Nanobody mutations against a bacterial D,D-heptose 1,7-bisphosphate phosphatase

Target sequence: MLHELVKAVFLDKDGTLIRDEPYNVDPAKVVFEDDVFEGLRTLQGDGYRLVIISNQPGLAMGLFSQTELDALVHYFEDRFAENGIMLAGFYYCPHLPAAQDIACECRKPEPGMLLRAARELHIDLSKSWMIGDILNDVEAGNRAGCRTVLIDNGNETEWETGPYREPHYTTRYFLDATDYITAQTISSDDTTQLP

Starting nanobody: QVQLVESGGGLVQPGGSLRLSCAASGFTFSDSDMYWVRQAPGKGPEWLSHMFAIGGSTKYTDSVKGRFTISRDNAKNTLYLQMNSLKPDDTAVYYCVAAEDYKNLKLYWGQGTQVTVSS

This is the structural model for those sequences.
Amino acid sequence: MLHELVKAVFLDKDGTLIRDEPYNVDPAKVVFEDDVFEGLRTLQGDGYRLVIISNQPGLAMGLFSQTELDALVHYFEDRFAENGIMLAGFYYCPHLPAAQDIACECRKPEPGMLLRAARELHIDLSKSWMIGDILNDVEAGNRAGCRTVLIDNGNETEWETGPYREPHYTTRYFLDATDYITAQTISSDDTTQLP
Amino acid sequence: QVQLVESGGGLVQPGGSLRLSCAASGFTFSDSDMYWVRQAPGKGPEWLSHMFAIGGSTKYTDSVKGRFTISRDNAKNTLYLQMNSLKPDDTAVYYCVAAEDYKNLKLYWGQGTQVTVSS
Repeated sequence: MLHELVKAVFLDKDGTLIRDEPYNVDPAKVVFEDDVFEGLRTLQGDGYRLVIISNQPGLAMGLFSQTELDALVHYFEDRFAENGIMLAGFYYCPHLPAAQDIACECRKPEPGMLLRAARELHIDLSKSWMIGDILNDVEAGNRAGCRTVLIDNGNETEWETGPYREPHYTTRYFLDATDYITAQTISSDDTTQLP
Repeated sequence: QVQLVESGGGLVQPGGSLRLSCAASGFTFSDSDMYWVRQAPGKGPEWLSHMFAIGGSTKYTDSVKGRFTISRDNAKNTLYLQMNSLKPDDTAVYYCVAAEDYKNLKLYWGQGTQVTVSS
């Protein structure tokens, strides 16, 4: 039986959904960005699955345990549910940058986590988006075959150019990103179908 | 140019002690998170101890907790690892590591210093 593909929004965590707290796994220090849950409800209402995609090298660096990271994942699921949102997946890469770890295809800007989520959750990447706050997020999304939105909040400081490093949209605010995505859906779903 | 130079390694008997030093230059040492990492022959790197820049907060892996102590001297741009109650399993190359730009994560590694624990 053919499995029907769904559309998704892939989401960076730190600096996109929550305020940066380096290597944090303590739920008490988690602060969601303003209007994040409003934007996420809008995306869910427009039929998008919501999937977190996060580099977590702190695990390889011993800054927190697998148990602590698992607890943080559960905290995100609960906090999303409390806000009327089903988190469809939480994917992370525990590895260091390629110069110090040669066996990794998952650390952004590699698309491996998005490709894995697409296989496991039956996602149509061509109808999907990646939202992040640095160009490595944009590259991961573009290389996976998604469209991309950059939240330009000052966290991208290098601005390295490349074939996959141009976002489809750039904004400072999460709500602008979700409004842009839903506007693209309405435009593509025009129901005026006359021969 | 970032440089990290470890020293203080050598041969020591089981139960002995060593103090490793890491002289740092080319970056703002007091603003940097610092680490000790070791690599035994044929094994992957083990991140032993972490010294956060703000507050002097420290963490240790279970294999060294209670035996090893990380410290820093910001006036001398030097990181230390005091290693007590050494065991043959502590035999490895020990690296000093500085972490910069946690969003894009840049790691700077020293050349390493050999520690050999053997009778």

Residues are numbered sequentially along each chain, not by an antibody scheme, and belong to the nanobody unless marked as the target's. All structures and binding effects described here came from computation and are not experimental findings.

The target site combined an acidic cluster (D12, D20, D133), a loop carrying E156 and E158, and a largely nonpolar surface (P22, Y23, P57, M61, L63, L96, P97). The starting nanobody reached the acidic residues through CDR3, while CDR3, the other loops and the framework shared the nonpolar contacts. Each mutant was made from the template, meaning the best design up to that point.

1. K106H, in CDR3, scored above the starting design. Lysine had formed a salt bridge with target E158, whereas histidine hydrogen-bonded to it and rested against it, and N104 joined that packing. L105 lost touch with target M61, and W109 with target Q100. A close polar fit may have suited this glutamate better than a flexible charge. The mutant became the template.

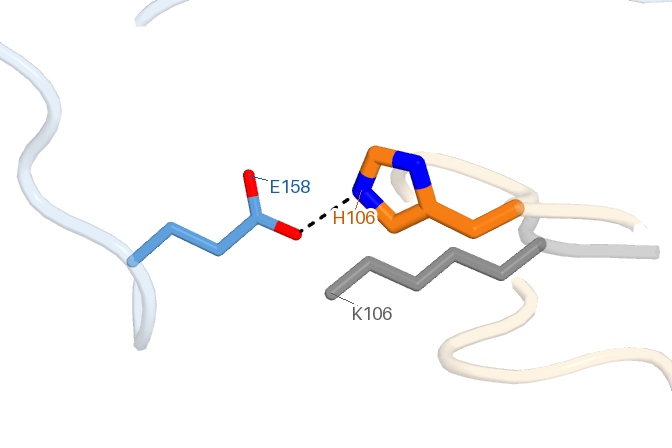
K106H beside target E158, with the old side chain in gray, the new one in orange and target residues in blue. Only one of the repeated predictions is pictured each time, with dashes for its possible hydrogen bonds; the text follows the consensus of the predictions, so the two can differ.

2. F52W/H106N was predicted to weaken binding. F52 in CDR2 had no stable contact in the template, and tryptophan only grazed target P22 and Y23. N106 kept the hydrogen bond to target E158 but lost the ring's packing, a possible cost. The template stayed.

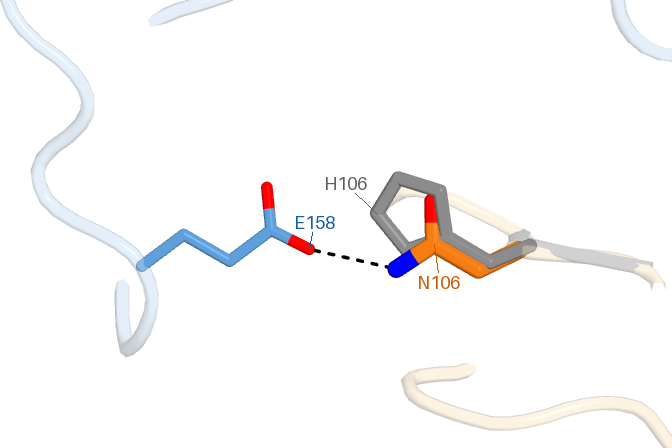
H106N beside target E158.

3. Y35F/D101T/L105Q scored far below the template, and no reliable binding pose emerged. Y35 in CDR1 had touched target M61, D101 had sat near the like-charged target E158, and L105 had lain against target P57 and P97. Polar glutamine might suit those prolines poorly, but the mutations could not be separated.

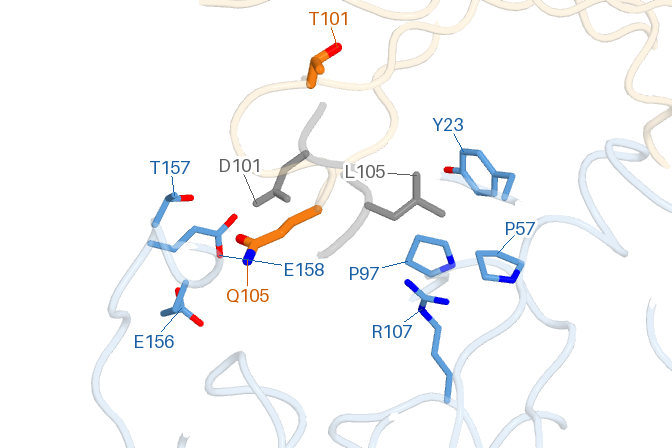
L105Q and D101T laid onto the template's pose, near target P57, P97 and E158.

4. With Y35K/F52I/L105F, predicted binding weakened. K35 still touched target M61, I52 reached target Y23, and F105 added target Y23 and M61 to leucine's proline contacts. These gains did not explain the decline, and the mutant was dropped.

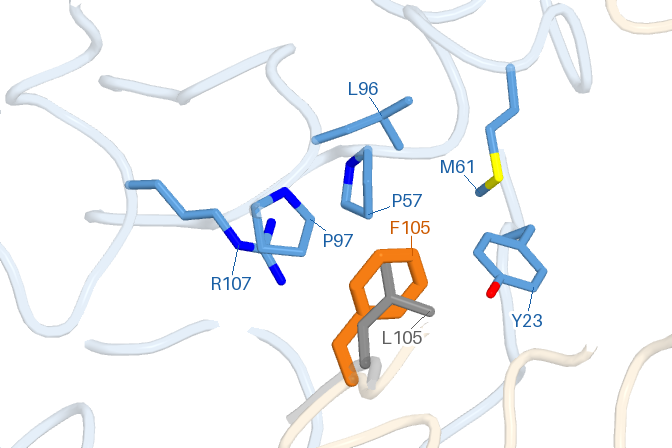
L105F among target Y23, P57, M61 and P97.

5. F52L/K59S/Y102L scored well below the template and could not be placed with confidence. K59 in CDR2 had hydrogen-bonded to the backbone of target L63, while Y102 had bonded to target D20 and lain against target P22 and Y23. Serine is much shorter than lysine and leucine has no hydroxyl, so either bond's loss could have contributed.

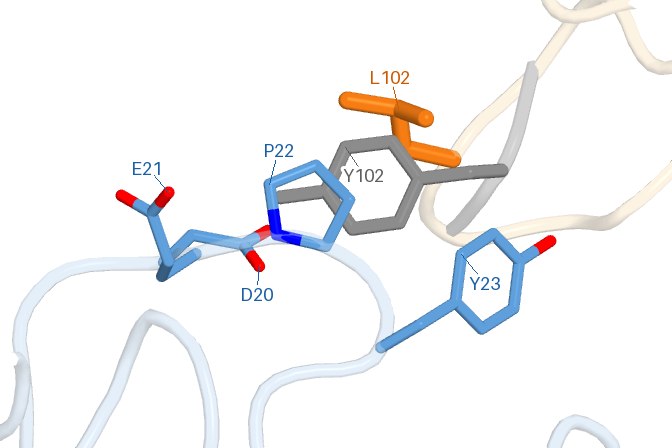
Y102L near target D20, P22 and Y23.

6. N104T/L105R was predicted to weaken binding sharply, leaving the pose uncertain. N104 had hydrogen-bonded to target N136 and touched target E158. Threonine has less reach, and arginine put a charge where leucine had met the target's prolines. Either could have been costly.

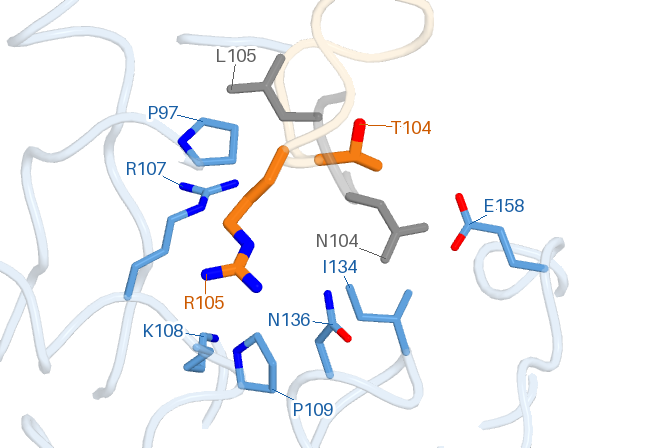
L105R and N104T laid onto the template's pose, near target P97, R107, N136 and E158.

7. K103W/H106K fell far below the template in score, with no dependable pose. K103 had formed salt bridges with target D12, D20 and D133 and a hydrogen bond to the backbone of target D14. Since H106K merely restored the starting residue, K103W was the likely cause: a bulky, neutral ring cannot balance clustered carboxylates.

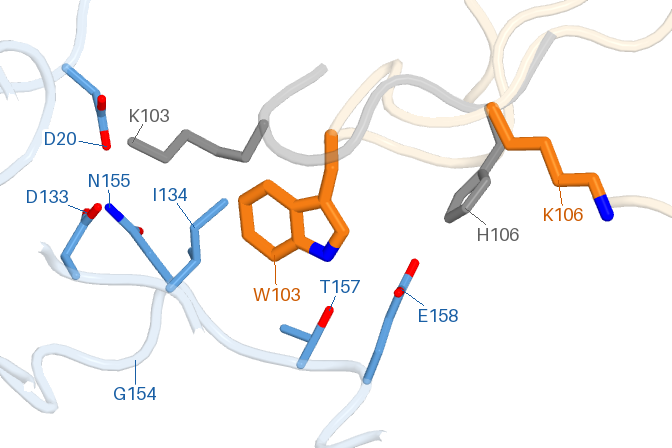
K103W and H106K laid onto the template's pose, near target D20, D133 and E158.

8. For F52I/K103P/L105V, the prediction was much weaker binding, and the pose was unresolved. Proline removed the charge facing the target's aspartates and would constrain the CDR3 backbone, while valine shortened the side chain facing the target's prolines. Their separate effects were unknown, and the mutant 1 template remained.

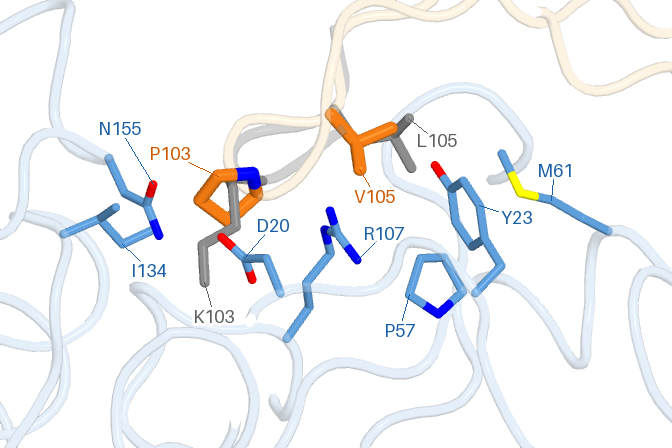
K103P and L105V near target D20, P57 and I134.

9. D101N/N104Y scored far above the template. D101 had placed a negative charge beside target E158, whereas the similarly sized, neutral N101 hydrogen-bonded to it. Y104 gave up asparagine's bond to target N136 but spread across target I134, N136, E156 and E158. It hydrogen-bonded to target E156, R165 and the L135 backbone, and its own backbone bonded to target R107. L105 also regained target M61. Relieved repulsion and a better-filled site could both have helped, and both mutations were carried forward.

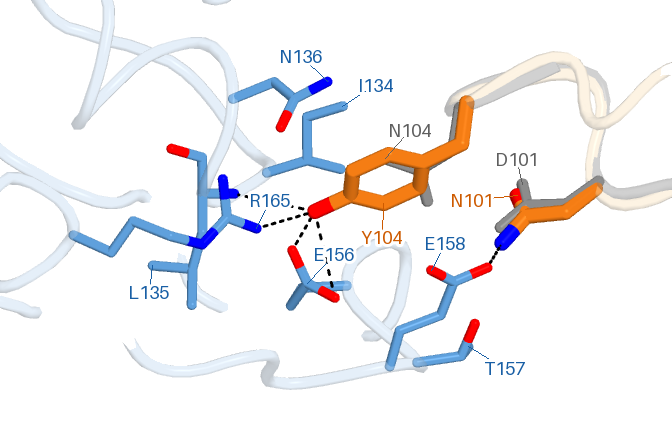
N104Y and D101N among target I134, L135, N136, E156, E158 and R165.

10. Y35N/G55D/K103R was predicted to strengthen binding. N35 only brushed target M61, and position 55 in CDR2 made no lasting contact before or after. R103 kept lysine's links to target D14, D20 and D133 and restored the salt bridge to target D12, which the template lacked. Arginine's broad charged group may span the cluster better, although its contribution was not isolated. This became the template.

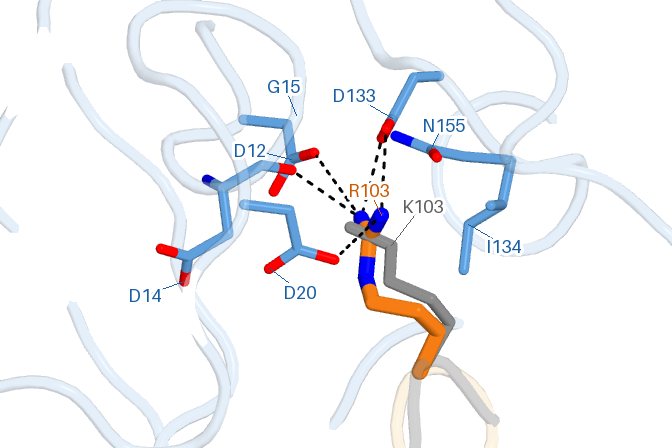
K103R among target D12, D14, D20 and D133.

11. R103K/L105M scored below the template. Lysine lost the salt bridge to target D12 and the packing against target D20, while methionine kept leucine's contacts and added target Y23. This fitted a preference for arginine at 103, though methionine could have shared the blame.

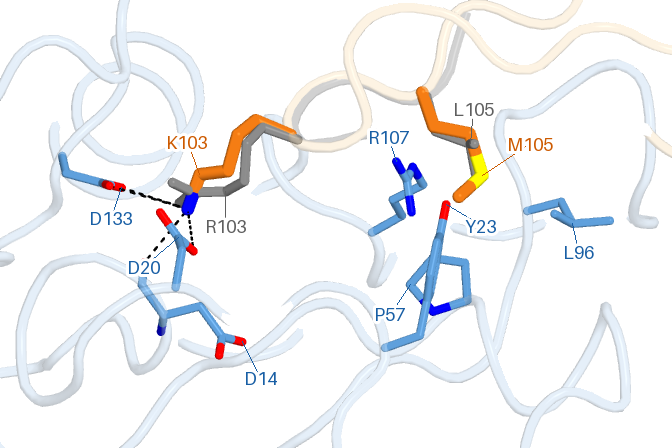
R103K and L105M near target D14, D20, Y23, P57 and D133.

12. Under F52L/Y104R, binding was predicted to weaken. L52 touched target Y23, as F52 did in this template. R104 gained salt bridges to target E158 and E160, but lost tyrosine's contacts with target I134, L135 and E156 and brought a positive charge close to target R165. The new ion pairs apparently did not make up for the rest, and the template stayed.

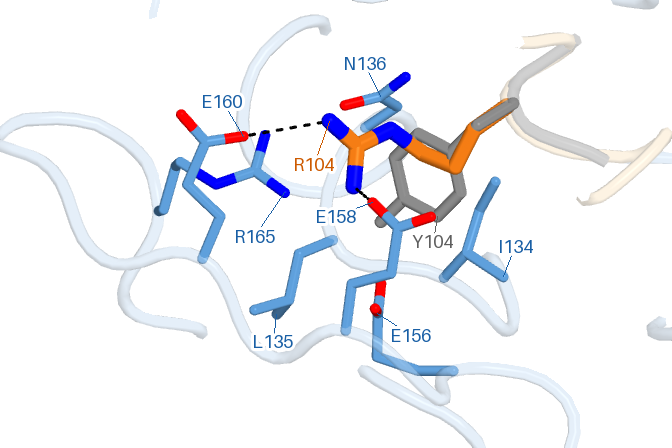
Y104R near target I134, E158, E160 and R165.

13. R103L/Y104R/L107P scored far below the template and yielded no trustworthy pose. It removed the charge facing the target's aspartates, the tyrosine's polar network and the leucine resting on target L96. Any of these losses could have contributed.

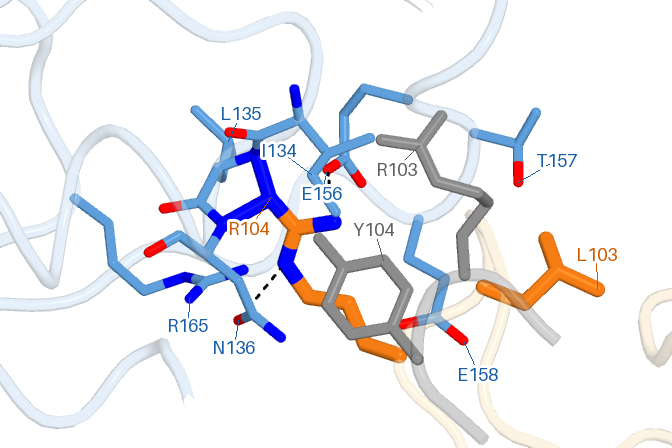
Y104R and R103L near target I134, N136, E158 and R165.

14. Y104F/L105F/L107E was predicted to weaken binding greatly. F104 still lay against target I134, E156 and E158 but made none of tyrosine's hydrogen bonds, and N101 lost its bond to target E158. F105 shifted from target M61 and P97 toward target N55 and R107. E107 left target L96 for target P97 and a salt bridge with target R107. The rearrangement suggested a poorer CDR3 fit despite that new ion pair.

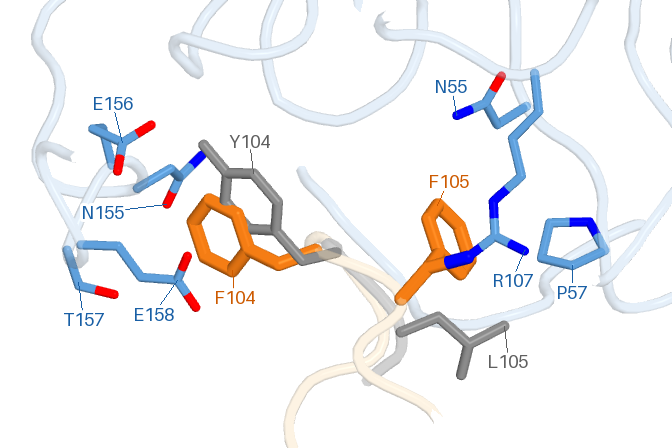
Y104F and L105F near target N55, P57, R107, E156 and E158.

15. N101S/Y102F scored far below the template. The shorter serine lost the hydrogen bond to target E158. F102 kept its packing on target P22 and Y23 but, lacking a hydroxyl, lost target D20. The unchanged Y104 also lost its bonds to target L135 and R165, suggesting that these neighboring CDR3 residues held one another in position.

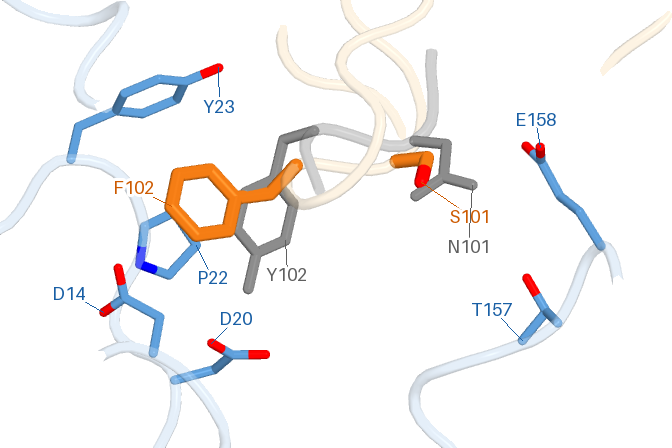
Y102F and N101S near target D20, P22, Y23 and E158.

The best design was mutant 10, carrying Y35N/G55D/D101N/K103R/N104Y/K106H. It scored far above the start, with a confidently predicted interface.

Final nanobody: QVQLVESGGGLVQPGGSLRLSCAASGFTFSDSDMNWVRQAPGKGPEWLSHMFAIDGSTKYTDSVKGRFTISRDNAKNTLYLQMNSLKPDDTAVYYCVAAENYRYLHLYWGQGTQVTVSS

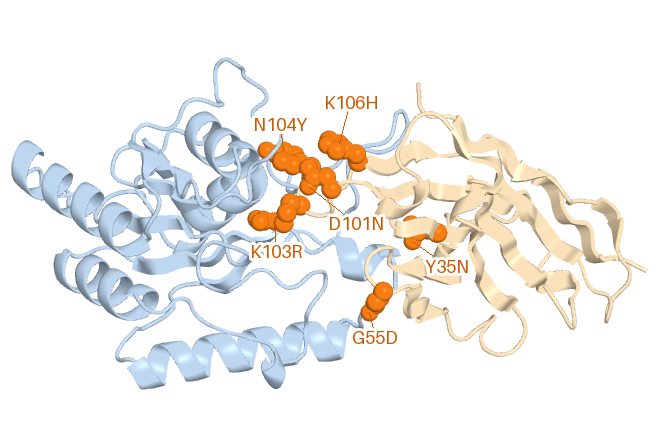
The final complex, with the target in pale blue, the nanobody in pale orange and side chains that differ from the start as orange spheres.

Against this target, the predictions favored an interface carried by CDR3. Position 103 called for a positive charge facing target D12, D20 and D133, with arginine in the best design. Tyrosines at 102 and 104 supplied both packing and hydrogen bonds, to target D20 and to target L135, E156 and R165 respectively. Beside target E158, the favored residues were hydrogen-bond donors, asparagine at 101 and histidine at 106. Leucines at 105 and 107 covered target P57, M61, P97 and L96, supported by W47, H50, F52 and K59 along the target's nonpolar surface.

The predictions argued against a neutral residue at 103, an acid at 101, removing either tyrosine's hydroxyl, and replacing L105. Most of these preferences were inferred from combined mutations. Extra packing or a new salt bridge was no guarantee of a better prediction, especially when existing hydrogen bonds were lost.